# A minibinder against an efflux RND transporter periplasmic adaptor subunit

The surface covered by this binder consists of exposed strand edges, the loops beside them and short helical turns. It belongs to an efflux RND transporter periplasmic adaptor subunit from a Gammaproteobacteria bacterium, possibly a single domain of that protein. Nothing here is measured: all structures and effects are computed.

Target sequence: MAETIIVPQQALATREGRPGLFVVMEDGKSVAWREVEVGIRDGERVEVAGEGLRGQVVVLGQQLLGDGSPIVISNGSEARP

Starting binder, 67 residues: PPNRGRYRLRPAAGPEKGRPEVERLLREINARVDAAESPEEAERIIARRLKPMERDFPDYTFVQDFQ

Modelled complex:
């Protein structure tokens, strides 16, 4: 099921010449690589379409990650999980 | 808590506890995002702040809600 969302340009990464995003999995403990189709770019905003584009997306630090990488999300700005 | 699920930056990988400077910056950014009058403004606020954060905190991974 494809979804269209808006992300900051920094969220887009390239793997093997293909654009995509890392999305946080439902358990909140790992990320998955999702290839996307890049649509309209308007300055720092980018429309992307793809499957599994739900919840949270990585916007910085993609060089530290691969498909399935574990992560720890902390509550840096809001105290409520 | 309004808007907590839509426009949040959170540290994700790297040190288990954040540096106080990072916590302070994220709190400031998210407050501006929460006050934004449109999703476009919120996205611009986040995007502009990400550039210096990438250089200052290369060990960090940050995530954003997009629903």
């Amino acid at each position: 099921m494809a979804e269209t969302i808006i992300v900051p340009q920094q969220a887009l990464a390239t793997r093997e010449g293909r654009p995509g995003l890392f999305v946080v999995m439902e358990d909140g403990k790992s990320v998955a690589w999702r290839e996307v189709e890049v649509g309209i770019r308007d300055g720092e905003r980018v429309e992307v379409a793809g499957e599994g584009l739900r919840g949270q997306v990585v916007v910085l630090g993609q060089q530290l990650l691969g498909d399935g990488s574990p992560i720890v999300i902390s509550n840096g700005s809001e105290a409520r999980p | 808590p309004p808007n907590r699920g839509r426009y949040r930056l959170r540290p994700a990988a790297g040190p288990e506890k954040g540096r106080p400077e990072v916590e302070r910056l994220l709190r400031e950014i998210n407050a501006r995002v929460d006050a934004a009058e449109s999703p476009e403004e919120a996205e611009r606020i986040i995007a502009r702040r990400l550039k210096p954060m990438e250089r200052d905190f290369p060990d960090y991974t940050f995530v954003q809600d997009f629903q």

The binder's first strand pairs with the backbone of target V72 and S74, and its second with that of target V57, V59 and L60. Its second helix lies across target P8, E44 and R45. Every swap is in the binder, and each mutant is compared with the baseline, the best design up to that point.

## The ends of the second strand

There is reason to expect that D59W/F66L weakens binding. In the starting binder, D59 only grazes target L64, while F66 lies among target I5 and L53 to V57. The mutant has no reliably modelled position on the target, so its contacts cannot show which swap is responsible. Neither is kept.

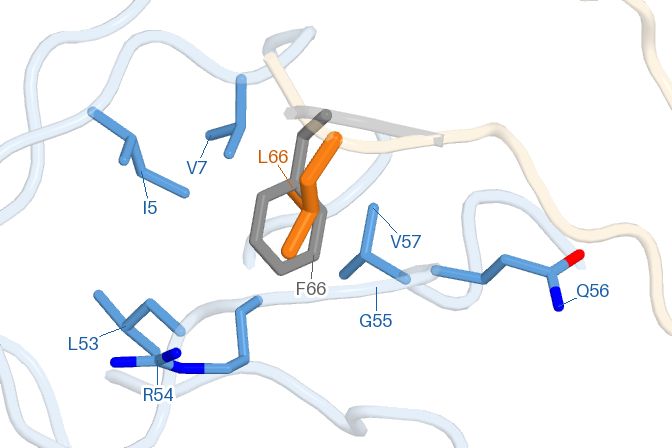
F66L near target I5, V7 and L53 to V57, with the old side chain gray, the new one orange and target residues blue. Each close-up shows one of several predicted models, with close polar atoms joined by dashes; the text goes by what most predictions agree on, which may be fewer bonds.

## The first strand

Consider A13K. Relative to the baseline, the predicted affinity is raised. Alanine brushes target V72, whereas lysine also reaches L64, L65 and P70 of the target, though only lightly. Its long aliphatic stem may cover a little of this nonpolar surface, and binder V63 gains contact with target I73. A13K is carried forward.

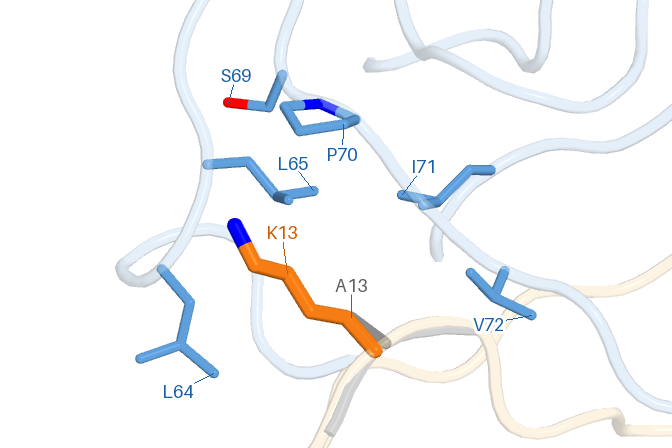
A13K near target L64, L65, P70 and V72.

The P11L variant is predicted to be a far stronger binder than the baseline. Both residues make a backbone hydrogen bond with target S74, and the only new contact is between binder R27 and target S77. That hardly explains so large a gain, although removing proline's ring may let the strand settle more comfortably. P11L joins the baseline.

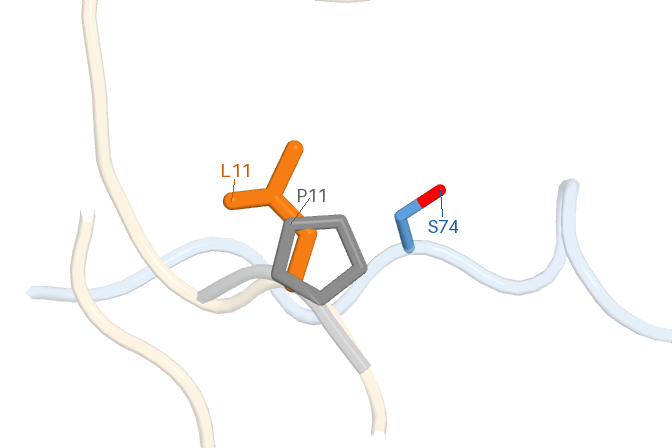
P11L beside target S74.

## The central contacts and the helices

If E43A/V63N is introduced, predicted binding stays about the same. Binder A43 gives up the salt bridge to target R45 and rests against target I6, V7 and P8. Binder N63 hydrogen-bonds to target Q56 but lacks valine's contacts with target V24 and I73. The second helix gains contacts while the first strand loses its backbone pairing, so gains and losses may cancel. The baseline stands.

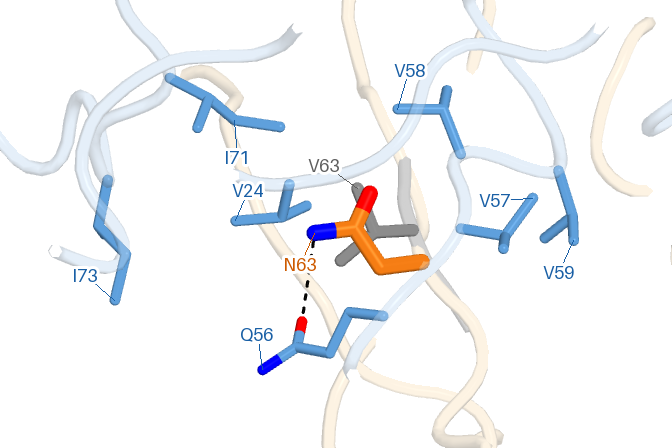
V63N among target V24, Q56, V57, V58 and I73.

R32E/A42G/T61V is expected to strengthen binding. Binder positions 32 and 42 make no lasting contact with the target before or after. V61 retains threonine's contacts with target V58 and L65 and adds G61 and L64, while binder E40 gains a salt bridge to target R45. A methyl in place of a hydroxyl plausibly suits this nonpolar patch, but the effect of T61V is not isolated. All three swaps are kept.

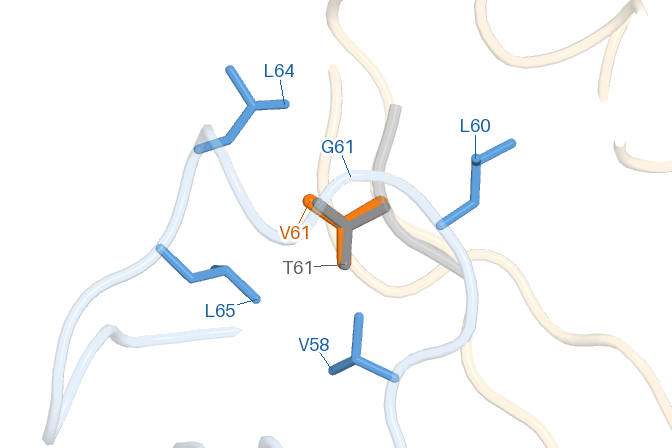
T61V among target V58, G61, L64 and L65.

Consider P39E, which neither raises nor lowers the computed affinity. Proline scarcely reaches target R45, and glutamate forms a salt bridge with it. Binder E40 and E43 already pair with that arginine, so another acid may have little to add. The swap is dropped.

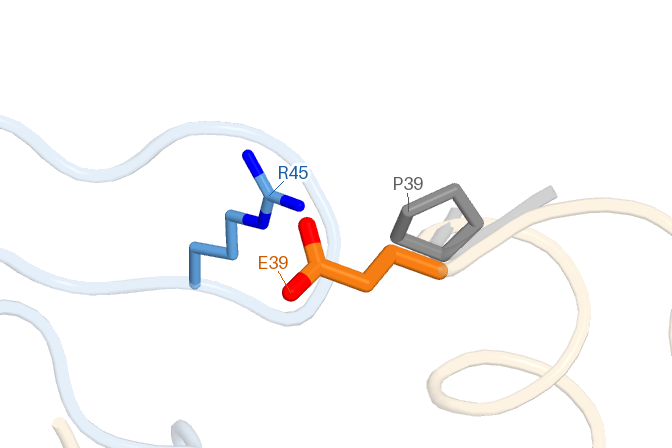
P39E beside target R45.

The R6A variant is predicted to bind no differently from the baseline. It removes a positive charge near target R45, leaving an alanine clear of the target, and binder N30 gains a hydrogen bond to the backbone of target S77. Any repulsion between the arginines is probably mild. R6 stays.

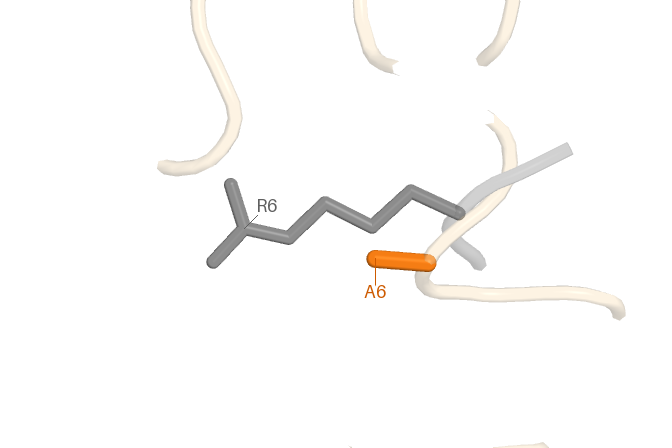
R6A, with no target residue close enough to be drawn.

## The second strand and the helix beside it

If F62L/F66L is introduced, binding is predicted to improve. Binder L62 preserves the backbone bonds to target V59 and L60 and the side-chain contact with L60. Binder L66 occupies the same site as phenylalanine, losing only target V7. Elsewhere, binder V63 gains target Q56 and binder L50 loses target Q10.

The smaller side chains may fit more easily, though neither can be credited alone. Both enter the baseline. Since leucine is accommodated at 66 here, D59W becomes the likelier cause of the first mutant's predicted weakness.

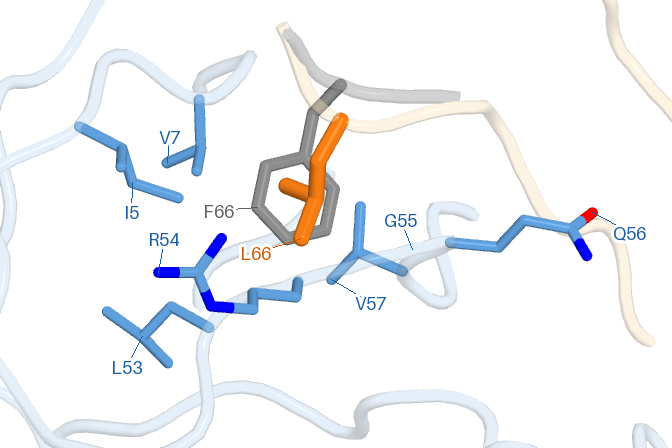
F66L among target I5, V7 and L53 to V57.

E43F is expected to make binding neither stronger nor weaker. The ring spreads over target I6, V7, P8 and R45, at the price of the salt bridge. A hydrogen bond to target Q56 passes from binder R10 to D65. As with E43A, nonpolar contact appears to substitute for the charge pair without bettering it, and E43 remains.

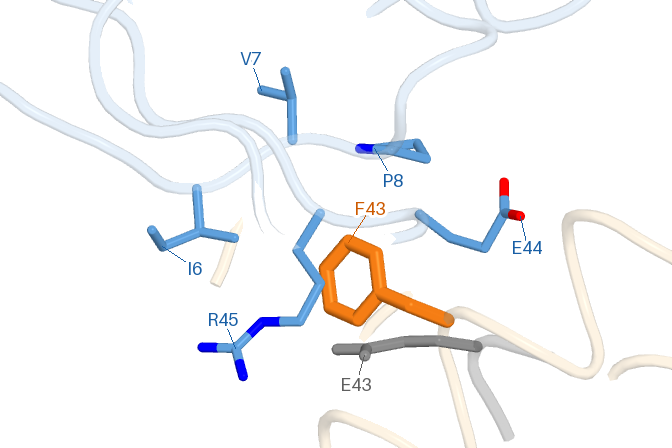
E43F against target I6, V7, P8 and R45.

Consider M53E: the predicted affinity falls sharply. Methionine only skims target L60, and glutamate makes no steady contact. Yet binder R10, E23 and R27 lose their contacts with target Q56, S74 and S77, respectively. These distant losses suggest that methionine supports the binder's own core, where a charge would be disruptive. M53 is retained.

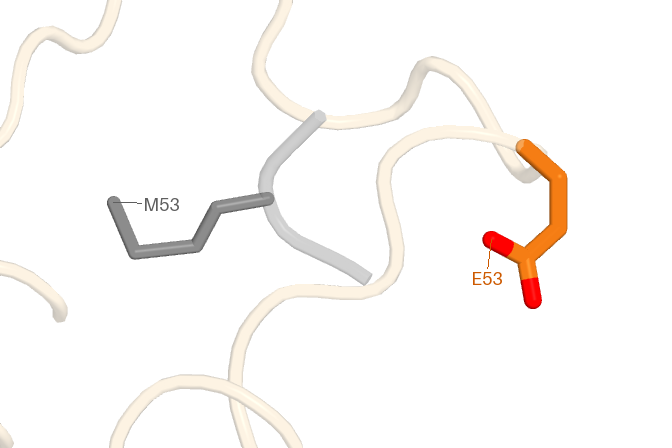
M53E, with the old binder laid onto the new pose and no target residue close enough to be drawn.

## Both strands and their flanking loops

The L11S/F57H/D65N variant is predicted to bind more weakly than the baseline. Binder S11 keeps the backbone bond to target S74, H57 loses a faint contact with target L60, and N65 stays marginal to target G55 and Q56. Binder E23 no longer hydrogen-bonds to target S74, and binder V63 leaves target I73. Making two hydrophobic residues polar may loosen the fold, but the swaps cannot be separated. None is kept.

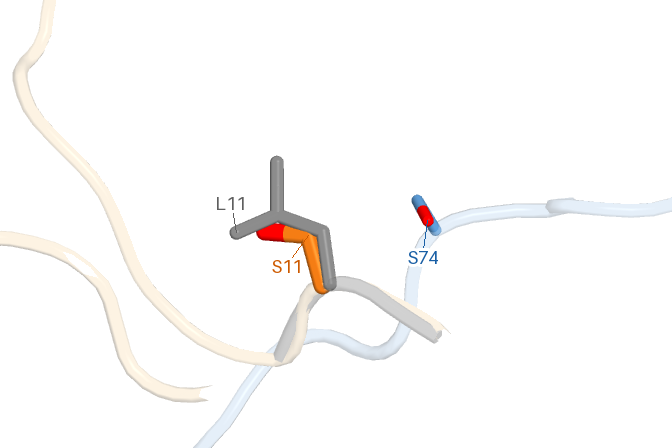
L11S beside target S74.

If L11W/E23S/L66Y is introduced, modelled binding weakens greatly. Binder W11 adds hydrogen bonding and packing with target S74, while S23 loses glutamate's bond to it. Binder Y66 hydrogen-bonds to the backbone of target L53 and G55 but no longer rests against target L53 or R54, and binder R27 leaves target S77. The new bonds evidently do not compensate, perhaps because the large rings fit poorly. The mutant is discarded.

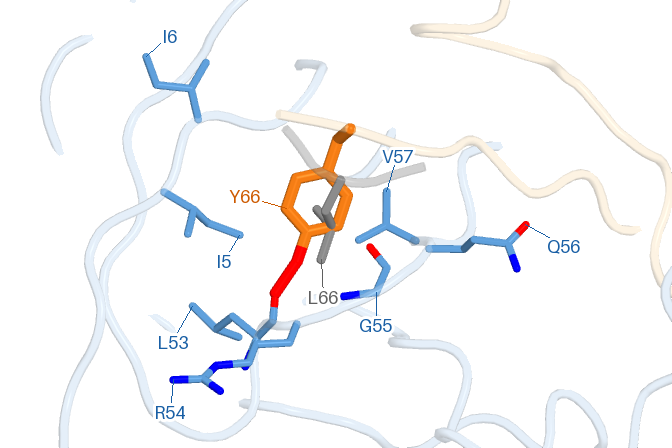
L66Y among target I5 and L53 to V57.

There is reason to expect that L62M leaves binding about the same. Methionine reproduces leucine's backbone bonds to target V59 and L60 and its packing against L60. A flexible hydrophobic chain of similar size seems to serve equally well, and leucine stays.

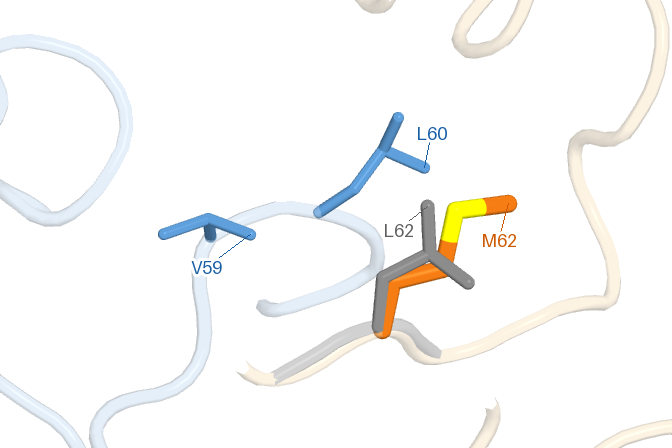
L62M beside target V59 and L60.

Consider L11P, which lowers the predicted affinity by a large margin. Proline keeps the backbone bond to target S74 and also leans against that residue, but binder E23 and R27 lose target S74 and S77. This mirrors P11L and suggests that position 11 influences how the first helix meets the target loop. L11 remains.

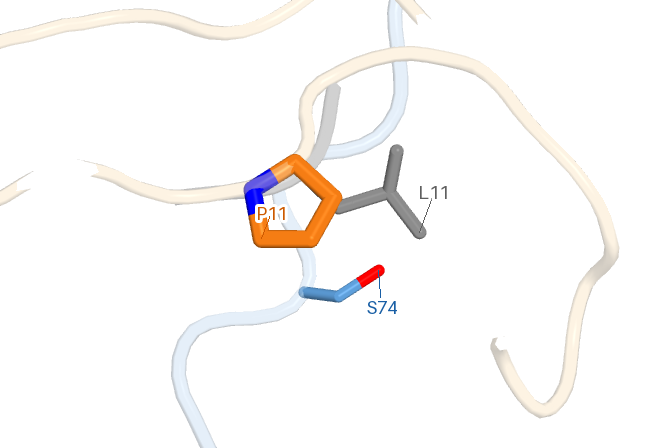
L11P beside target S74.

The L50Y/D59L variant is predicted to be a far weaker binder. In the baseline, L50 rests against target V59 and D59 lies at the fringe of target L64. The mutant cannot be placed on the target with confidence. Tyrosine may be too bulky, or the loop may need its aspartate, since both mutants that make position 59 hydrophobic lose a reliable pose. Neither swap is adopted.

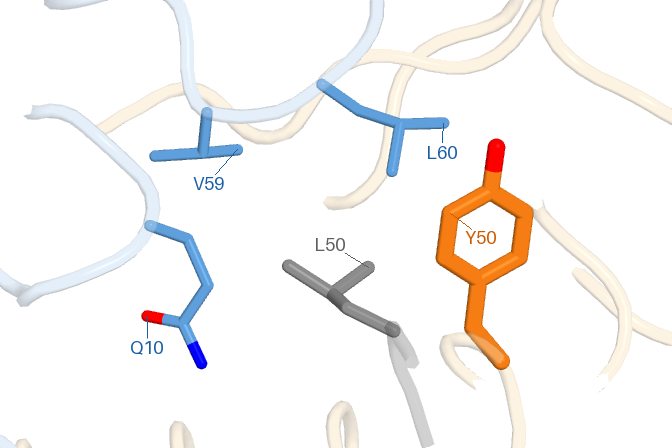
L50Y near target Q10, V59 and L60, with the variant laid onto the earlier design's pose.

If E40D/L62W is introduced, predicted binding drops steeply. Binder D40 keeps the salt bridge to target R45, and W62 keeps leucine's contacts with target V59 and L60. Only the contact between binder V63 and target I73 disappears, which does little to explain the drop. Tryptophan may crowd the site, but its effect is not isolated. The baseline is unchanged.

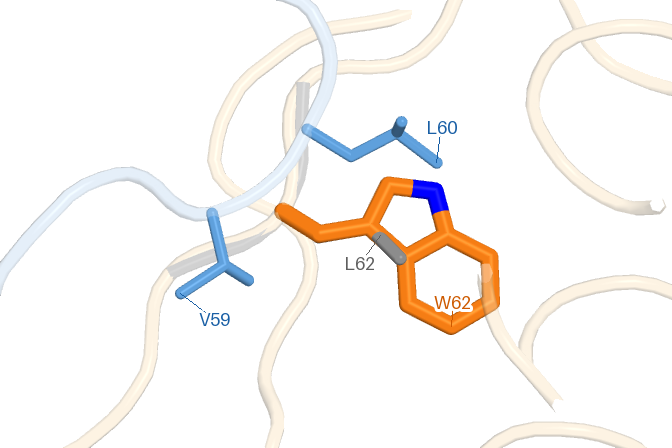
L62W beside target V59 and L60.

L11I/Q64F/L66M is expected to weaken binding. Binder I11 and F64 preserve their backbone bonds, and F64 adds contact with target P8. However, binder M66 loses target L53 and Q56, binder E23 loses target S74, and binder V63 loses target I73. Poorer fit at either strand could be responsible, and the swaps are not kept.

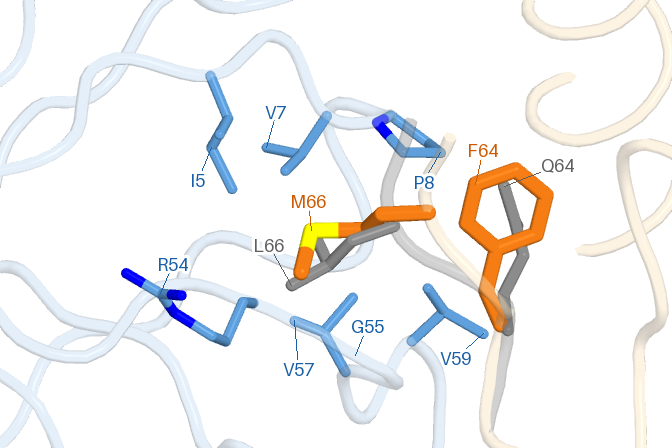
L66M and Q64F near target I5, P8, R54, G55, V57 and V59.

## The whole interface

The best design carries P11L/A13K/R32E/A42G/T61V/F62L/F66L. It is predicted to bind far more strongly than the starting binder, with a confidently modelled interface.

Final binder: PPNRGRYRLRLAKGPEKGRPEVERLLREINAEVDAAESPEEGERIIARRLKPMERDFPDYVLVQDLQ

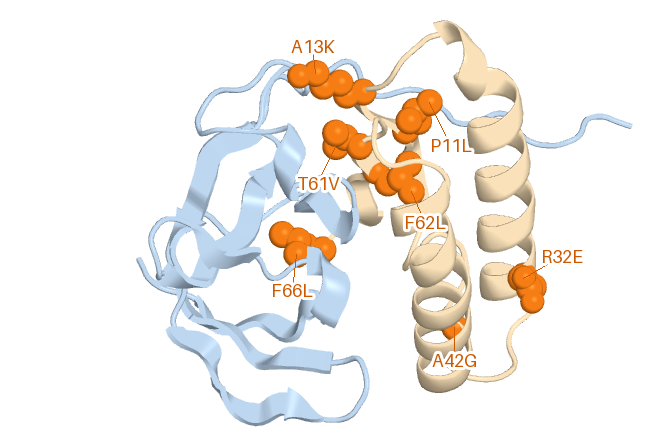
The final complex, with the target pale blue, the binder pale orange and the side chains that differ from the start as orange spheres.

The predictions favor a binder that pairs its backbone with two stretches of this target: binder positions 11 and 12 with target S74 and V72, and positions 62, 64 and 66 with target G55 to L60. Along the second stretch they favor mostly modest hydrophobic side chains, with valine at 61 and 63, leucine or methionine at 62, and leucine at 66. On the first strand, leucine at 11 and lysine at 13 each have support from a single swap.

In the favored design, binder L50 covers target V59, E23 and R27 meet the target loop at S74 and S77, and E40 and E43 pair with target R45. Position 43 also accepts a nonpolar residue, and a further acid at 39 brings no predicted gain.

The clearest things to avoid are proline at 11 and glutamate in place of M53. With less certainty, because they appear only in combinations, the predictions also disfavor hydrophobic replacements for D59 and bulky aromatic swaps at 11, 50, 62 and 66.